# Reshaping a minibinder against a terminase small subunit

The target was the terminase small subunit from an unclassified Caudoviricetes virus, or possibly one domain of it.

Target sequence: MNKQQKIDQRNARMKLEYINSNCTYDDLAKRYNMTVQNVQRIANKNKWRLAKNEMQATLKKEKCNKLDKSLAIKKREVNIKHYKAWEKLLNVVTSILDNPGLYLTYKSSGDYNINKMEHLAAILEKIQDGQRLSSGLEDEVELMKVKIAQQKVNLEKDKVNGNYDNIPAQSNFLKVVNDSVDKIWSGDNEEK

Starting sequence of the 64-residue minibinder: SDDDNDELLMMMLKELKKQLKAFKKFEKEVIKSGRKGAPKAAKILRKIEKKLIKQIKQIKNRIQ

Predicted complex (target, then binder):
């Protein structure tokens, strides 16, 4: 390999290192035993900044698309889980209404059991809260979409800076969404 | 919102309308019964019907 080919290989390695990391021209100058001015001249001639910007834009687009698909899947899973819990509650109501004399009257007198009827109203309040959680969870999912967009921006900044291994807040948001879904679908209707 | 979400909301709407009809039927039976507690029972049933009507309106608005 001739001297010019060795220089071209070195410059190609330097370019890849610059594009794929947060290293500075000063870092490359030290690593490759060159002046900073010479690294800058090579970078300007070969448009390293433009190539880095194009790579970062591509990575940002790919990460955004992956997160958007994950959010859409979770939204669908949440809606299906809400419907199933809602259906169970409505089946209880249907059973009571098919036999109101059995469930809503005192056995001894046949008088209406007001406490049981208020309990039935409380079940329907839980069903309405489940519907509100579905509507609020859609609003919550839209709010999480905004927060995930912020995390996508912050992840790009952290990758450029090289300062973080993980961002726990991103994992916590997905965990919070999943935990909220699990609570809704548990069927745990707490009476005070 | 996609078509699958609207399908789920339409199924919920159908079931709520069924429930409202059943509660209105039971309220009429309670009023006709003359049993002790019938006025208070009818009051509770009307409260339930108002909540079902509210839920039906909310779901109709979301389907649009």
């Amino acid at each position: 390999m001739n001297k010019q080919q060795k220089i071209d290989q070195r410059n190609a390695r330097m370019k890849l290192e610059y594009i794929n990391s947060n290293c500075t021209y000063d870092d490359l100058a030290k690593r490759y035993n060159m002046t900073v001015q010479n690294v800058q001249r090579i970078a300007n001639k070969n448009k390293w900044r433009l190539a880095k910007n194009e790579m970062q834009a591509t990575l940002k687009k790919e990460k955004c698309n992956k997160l958007d698909k994950s959010l859409a899947i979770k939204k669908r899973e949440v809606n299906i889980k809400h419907y199933k819990a809602w259906e169970k509650l409505l089946n209880v109501v249907t059973s009571i209404l098919d036999n109101p004399g059995l469930y809503l009257t005192y056995k001894s007198s046949g008088d209406y059991n007001i406490n049981k009827m208020e309990h039935l109203a409380a079940i329907l309040e839980k069903i309405q809260d489940g519907q509100r959680l579905s509507s609020g969870l859609e609003d919550e999912v839209e709010l999480m979409k905004v927060k995930i967009a912020q995390q996508k921006v912050n992840l790009e900044k952290d990758k450029v800076n090289g300062n973080y291994d993980n961002i726990p807040a991103q994992s916590n948001f997905l965990k919070v969404v999943n935990d909220s879904v699990d609570k809704i679908w548990s069927g745990d209707n707490e009476e005070k | 919102s996609d078509d699958d979400n609207d399908e789920l909301l339409m199924m919920m709407l159908k079931e709520l309308k069924k429930q409202l009809k059943a509660f209105k039927k039971f309220e009429k039976e309670v009023i006709k019964s003359g049993r002790k507690g019938a006025p208070k029972a009818a009051k509770i049933l009307r409260k339930i019907e108002k909540k079902l009507i509210k839920q039906i309106k909310q779901i109709k608005n979301r389907i649009q």

The site was largely helical. The binder's first helix ran past target R76, Y83, W86, L90 and L97, its connecting loop met the target loop G110 to Y112, and its second helix returned along target I114, M117, L124 and Q131. Hydrophobic side chains filled the middle of the site, with polar and charged ones around them.

A script chose the mutations, and each variant was made from and compared with the reference, the best design up to that point. Every structure and outcome here came from a structure prediction model, and no binding was measured.

## 1. N to E at position 5

Changing N to E at position 5 left the binder about as likely to bind, by the model. Near the start of the first helix, N5 had hydrogen-bonded to target N79 and E138, whereas glutamate found no lasting partner. An acid is a poor match for target E138, but the lost bonds apparently mattered little. The starting design remained the reference.

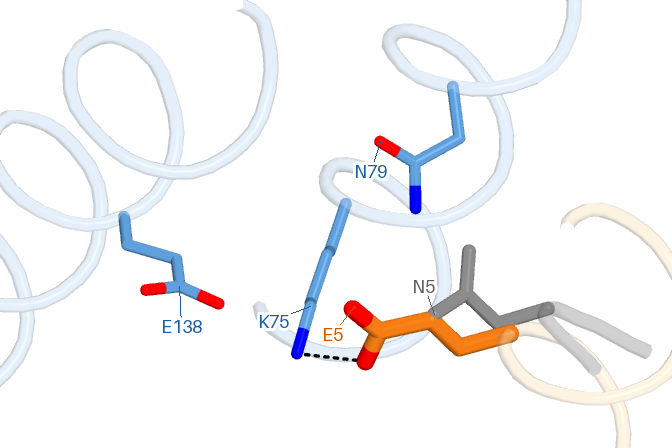
N to E at position 5 near target K75, N79 and E138, with the old side chain gray, the new one orange and target residues blue. Dashes in these pictures mark polar contacts in a single prediction; some don't hold up in repeat predictions, and the text doesn't count them.

## 2. R to K at position 35 and G to S at position 37

With R to K at position 35 and G to S at position 37, the model judged binding more likely. Both sat in the binder's loop. Like the arginine, K35 hydrogen-bonded to the backbone of target G110 and lay against target Y112. G37 had only grazed the target, but S37 hydrogen-bonded to target D111 through both backbone and side chain, and rested against target I114. Binder S33 lost its hydrogen bond to target Y112.

A small hydroxyl suits an aspartate partner, so serine plausibly fastened the two loops together, although neither mutation was tested alone. Both were carried forward in the new reference.

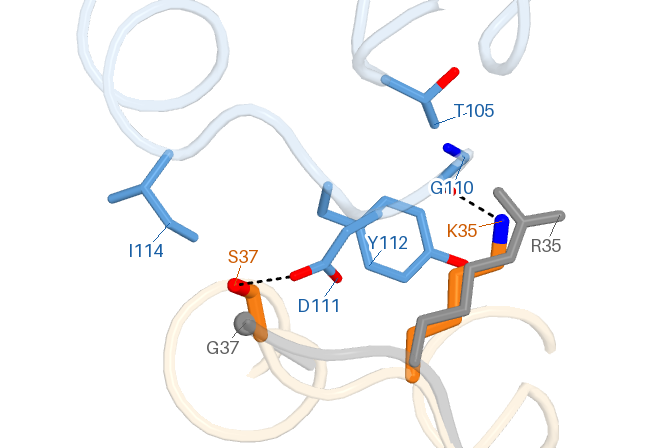
R to K at position 35 and G to S at position 37, beside target G110, D111, Y112 and I114.

## 3. E to L at position 15 and K to L at position 51

The predicted chance of binding held level after E to L at position 15 and K to L at position 51. In the first helix, E15 had touched target W86 and L90, while leucine met target Y83, E87 and L90. In the second, position 51 exchanged a salt bridge to target E125 for a backbone hydrogen bond to target Q128. Added hydrophobic contact may have offset the lost charge pair. Neither mutation was kept.

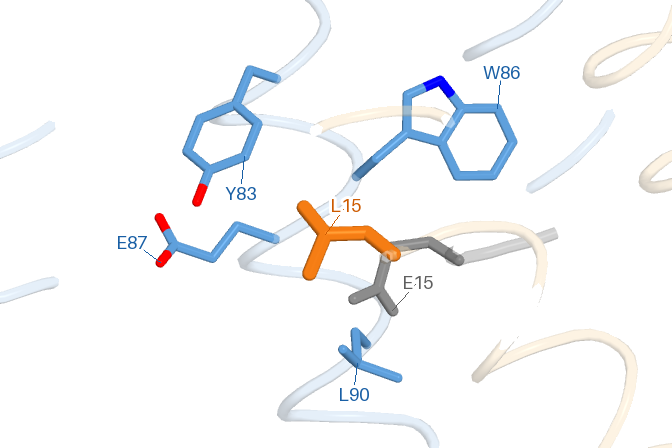
E to L at position 15, with target Y83, W86, E87 and L90.

## 4. L to M at position 8 and I to M at position 59

This variant carried L to M at position 8 and I to M at position 59, and the model found it no more or less likely to bind. M8 kept leucine's contact with target Y83 but lost target N79. Late in the second helix, M59 settled against target Q131, which isoleucine had only brushed. Both swaps preserved hydrophobic character, and the reference stood.

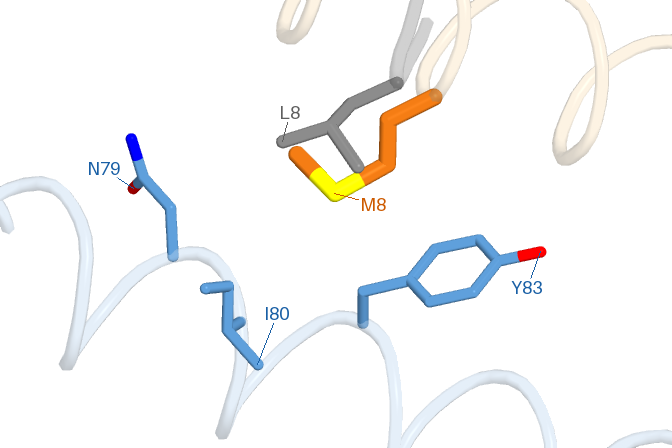
L to M at position 8, near target N79, I80 and Y83.

## 5. R to K at position 62

R to K at position 62 made little difference to the modelled likelihood of binding. Near the binder's C terminus, the reference's arginine had only skimmed target S135 and E138, and lysine made no persistent contact. There was probably little to lose, and R62 stayed.

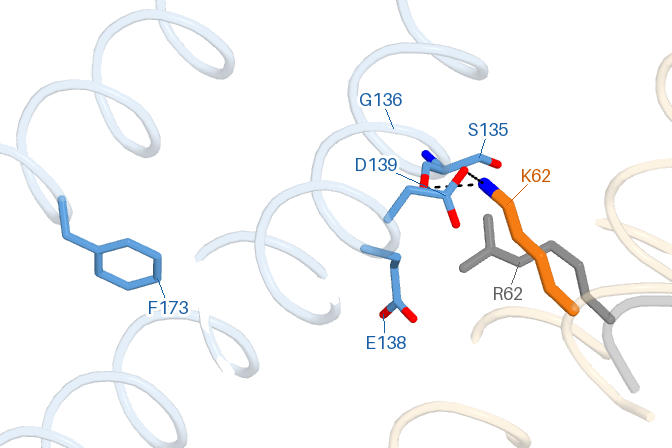
R to K at position 62, near target S135, G136 and E138.

## 6. S to R at position 37 and I to M at position 44

Combining S to R at position 37 with I to M at position 44 made binding less likely, by the model. In the loop, R37 kept the backbone hydrogen bond to target D111 and the contact with target I114. It replaced serine's side-chain bond to that aspartate with a salt bridge and also reached target Y112. In the second helix, M44 met target I114, M117 and E118, just as isoleucine had.

These contacts did not explain the decline. Longer, more flexible side chains may have been harder to accommodate, but neither mutation could be singled out. Both were discarded.

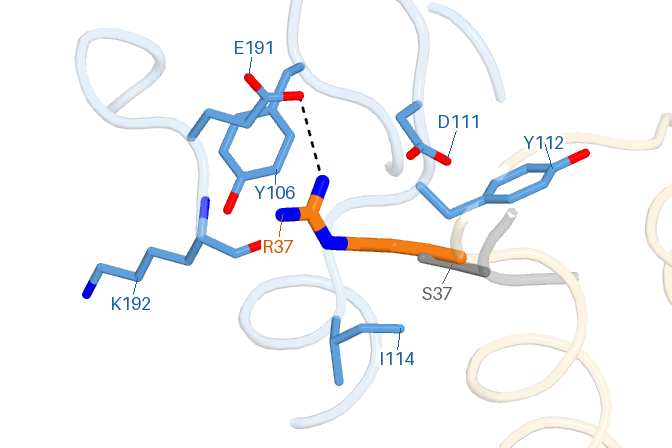
S to R at position 37, with target D111, Y112 and I114.

## 7. E to K at position 15 and Q to R at position 55

After E to K at position 15 and Q to R at position 55, binding was predicted to be about as likely as before. K15 stayed against target L90, left target W86 and formed a salt bridge with target E87. In the second helix, Q55 had touched target Q128 and hydrogen-bonded to target Q131, whereas arginine merely leaned on the latter. The gain and loss may have cancelled, and the reference was retained.

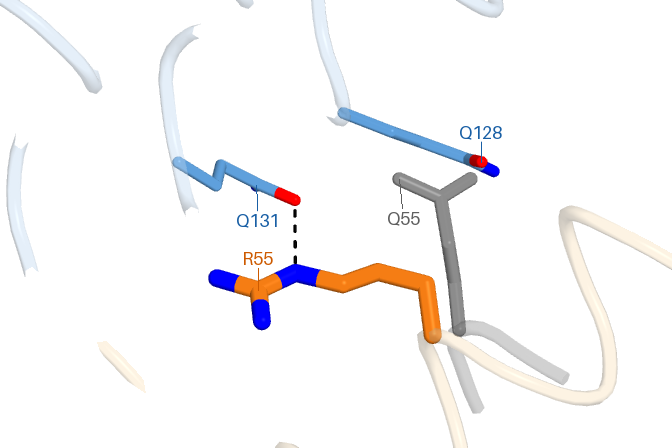
Q to R at position 55, beside target Q128 and Q131.

## 8. K to W at position 40 and I to W at position 48

The variant with K to W at position 40 and I to W at position 48 was less likely to bind, according to the model. Both lay in the second helix. W40 touched target I114 as lysine had, while W48 added target E125 and Q128 to isoleucine's partners, target A121 and L124.

On the other helix, however, binder F23 lost target V93 and L120, and binder E15 came near the like charge of target E87. The bulky rings may have shifted the binder and loosened its central packing, though their separate effects were unknown. Neither was adopted.

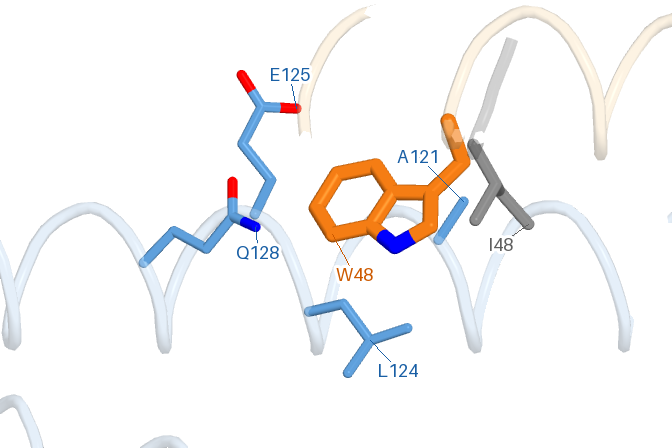
I to W at position 48, among target A121, L124, E125 and Q128.

## 9. N to E at position 5

N to E at position 5, now made alongside K35 and S37, again left the predicted likelihood of binding essentially unchanged. Asparagine's hydrogen bond to target N79 disappeared, and glutamate made no stable replacement. The same result in two backgrounds suggested that this bond was dispensable. The reference kept N5.

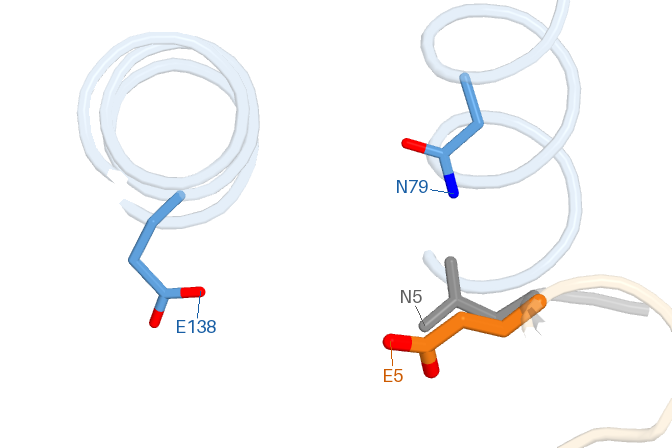
N to E at position 5, with target N79 and E138.

## 10. D to E at position 4

The model saw a similar chance of binding with D to E at position 4. At the start of the first helix, either acid formed a salt bridge with target R76, and the longer glutamate also lay along that arginine. The pairing seemed to tolerate either length, and D4 remained.

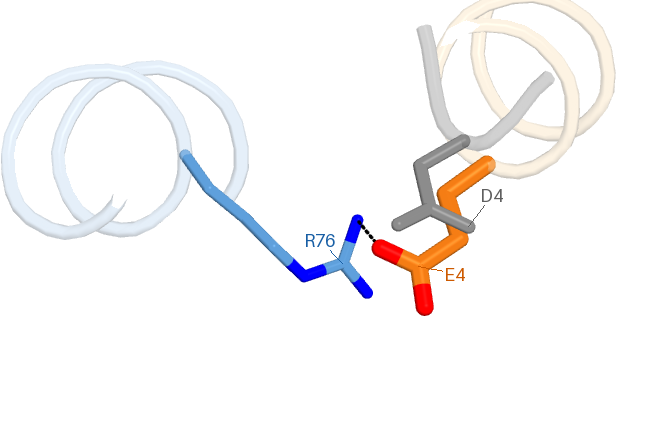
D to E at position 4, next to target R76.

## 11. V to A at position 30 and Q to A at position 55

V to A at position 30 together with Q to A at position 55 gave a variant roughly as likely to bind, by the model. Late in the first helix, A30 still reached valine's partner, target Y112. A55 gave up glutamine's side-chain interactions with target Q128 and Q131 but hydrogen-bonded to the latter through its backbone. Binder F26 gained contact with target M117, so small adjustments may have compensated for the trimming. The reference did not change.

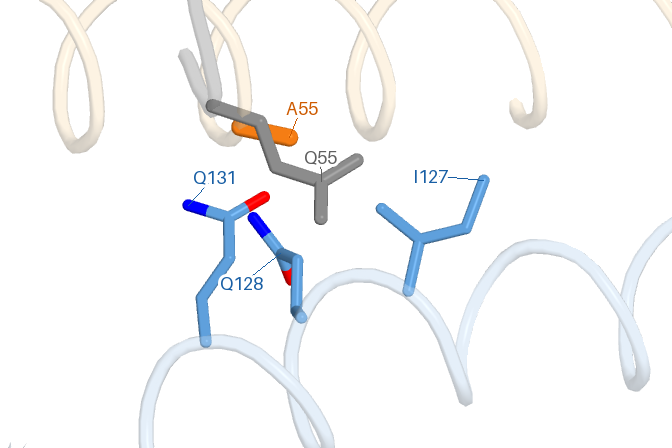
Q to A at position 55, near target I127, Q128 and Q131.

## 12. M to L at position 12

With M to L at position 12, the computed prospect of binding hardly moved. This first-helix leucine kept methionine's contacts with target Y83 and W86 but no longer reached target Q131. Either hydrophobic side chain appeared to suit the aromatic patch, and M12 was retained.

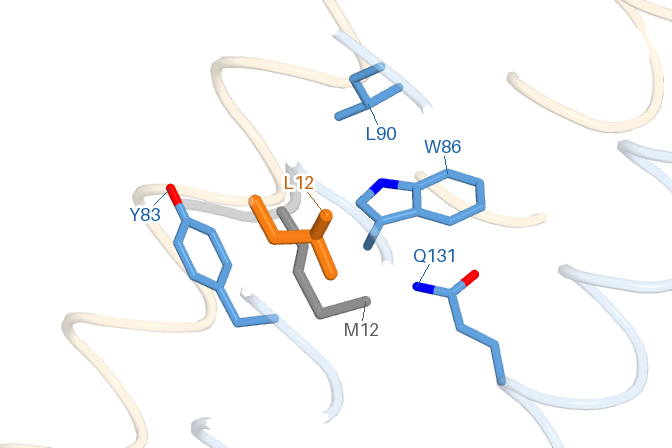
M to L at position 12, with target Y83, W86, L90 and Q131.

## 13. F to Y at position 23 and F to V at position 26

Making F to Y at position 23 and F to V at position 26 neither raised nor lowered the modelled chance of binding appreciably. Both faced the hydrophobic patch from the first helix. Y23 kept target L97 and L124, lost target V93 and L120, and hydrogen-bonded to target T94. The smaller V26 held target P100 and gained target D98, but lost target L97, L104 and Y112.

New contacts elsewhere, including binder I59 against target L137, may have made up for the lost packing. Both phenylalanines stayed in the reference.

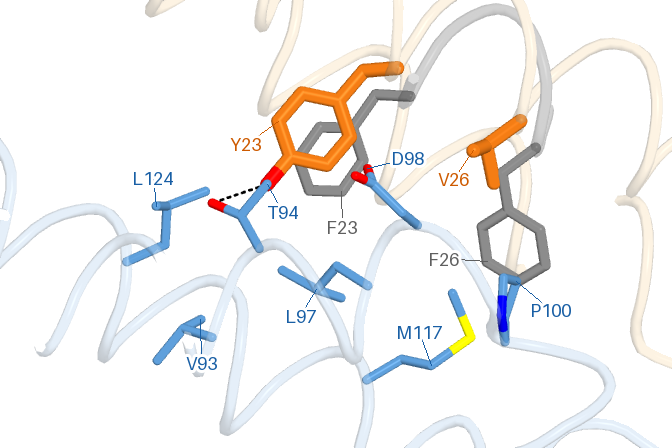
F to Y at position 23 and F to V at position 26, among target V93, T94, L97, D98, P100 and L124.

## 14. L to Y at position 16 and K to Y at position 36

Binding looked about equally likely to the model after L to Y at position 16 and K to Y at position 36. In the first helix, L16 had rested on target W86, while tyrosine reached target Q128 and Q131 and hydrogen-bonded to the latter. In the loop, Y36 scarcely met target D111, much like lysine. The variant seemed mainly to trade partners and was not carried forward.

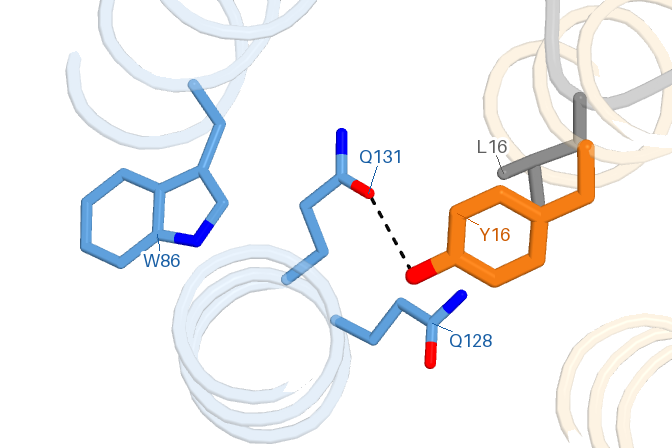
L to Y at position 16, near target W86, Q128 and Q131.

## 15. Q to V at position 19

Q to V at position 19 made the binder more likely to bind, by the model. Midway along the first helix, glutamine had touched target L90 and hydrogen-bonded to target T94. Valine kept only the leucine contact. Elsewhere, binder Q55 gained a hydrogen bond to the backbone of target Q128, although binder E15 drew close to the like-charged target E87.

Burying an amide means stripping away its water, a cost that a hydrogen bond does not always repay. A compact nonpolar side chain may therefore have suited this spot better. This variant became the reference.

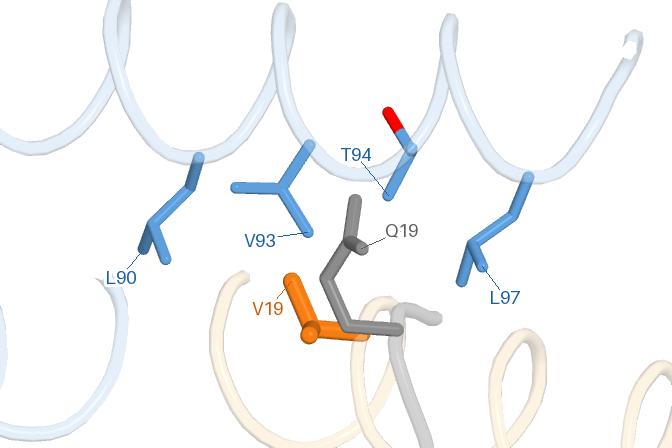
Q to V at position 19, beside target L90, V93, T94 and L97.

## 16. L to P at position 45

The predicted likelihood of binding fell with L to P at position 45. Leucine had sat against target M117, which proline hardly reached, and neighbouring binder I44 lost target I114. Proline lacks the backbone NH needed for helical hydrogen bonding, so it probably distorted the second helix as well. The mutation was dropped.

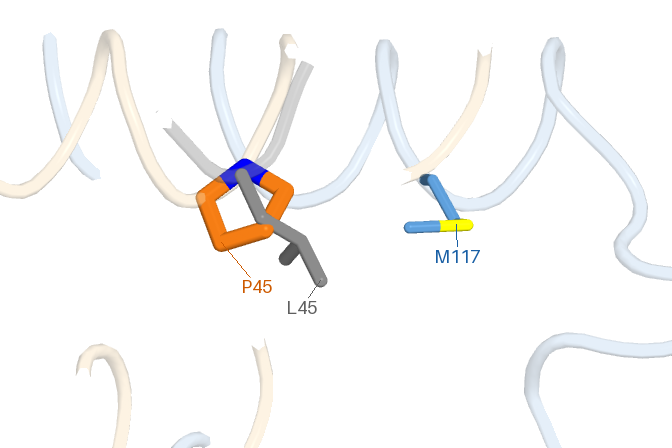
L to P at position 45, next to target M117.

## The final design

The best design was variant 15, which combined Q to V at position 19, R to K at position 35 and G to S at position 37. By the model, it was far more likely to bind than the starting design, and its interface was predicted with confidence.

Final sequence: SDDDNDELLMMMLKELKKVLKAFKKFEKEVIKSGKKSAPKAAKILRKIEKKLIKQIKQIKNRIQ

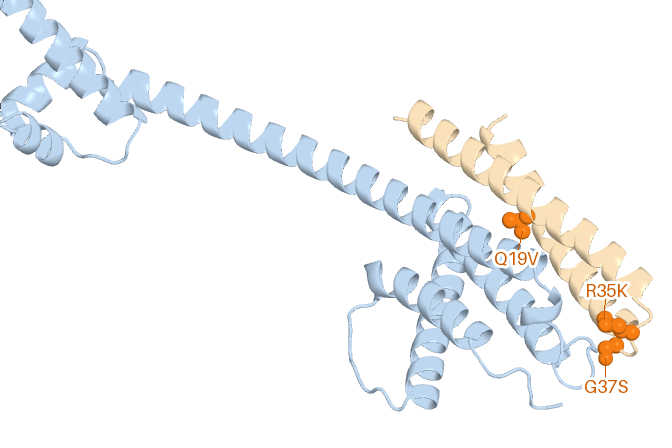
The whole final complex, with the target pale blue, the binder pale orange and side chains that differ from the start as orange spheres.

## What this target wants from a binder

The predictions favored a hydrophobic face spread over two helices. Binder L8, M11 and M12 gathered around target Y83, while binder V19, F23 and F26 covered the stretch from target L90 to L104. Binder A41, I44, L45 and I48 followed target M117, A121 and L124. At position 19, small nonpolar valine was preferred to glutamine, the only gain traced to a single mutation.

In the loop, the model favored binder K35 with S37, hydrogen-bonded to target G110 and D111. Polar partners lined the rim, with binder D4 at target R76, binder K51 at target E125 and binder Q55 at target Q128 and Q131, though these positions tolerated the substitutions tried.

The predictions argued against proline at position 45, paired tryptophans at positions 40 and 48, and arginine at position 37 combined with methionine at position 44. Overall, they favored intact helices and side chains that fitted the space over extra bulk or extra contacts alone.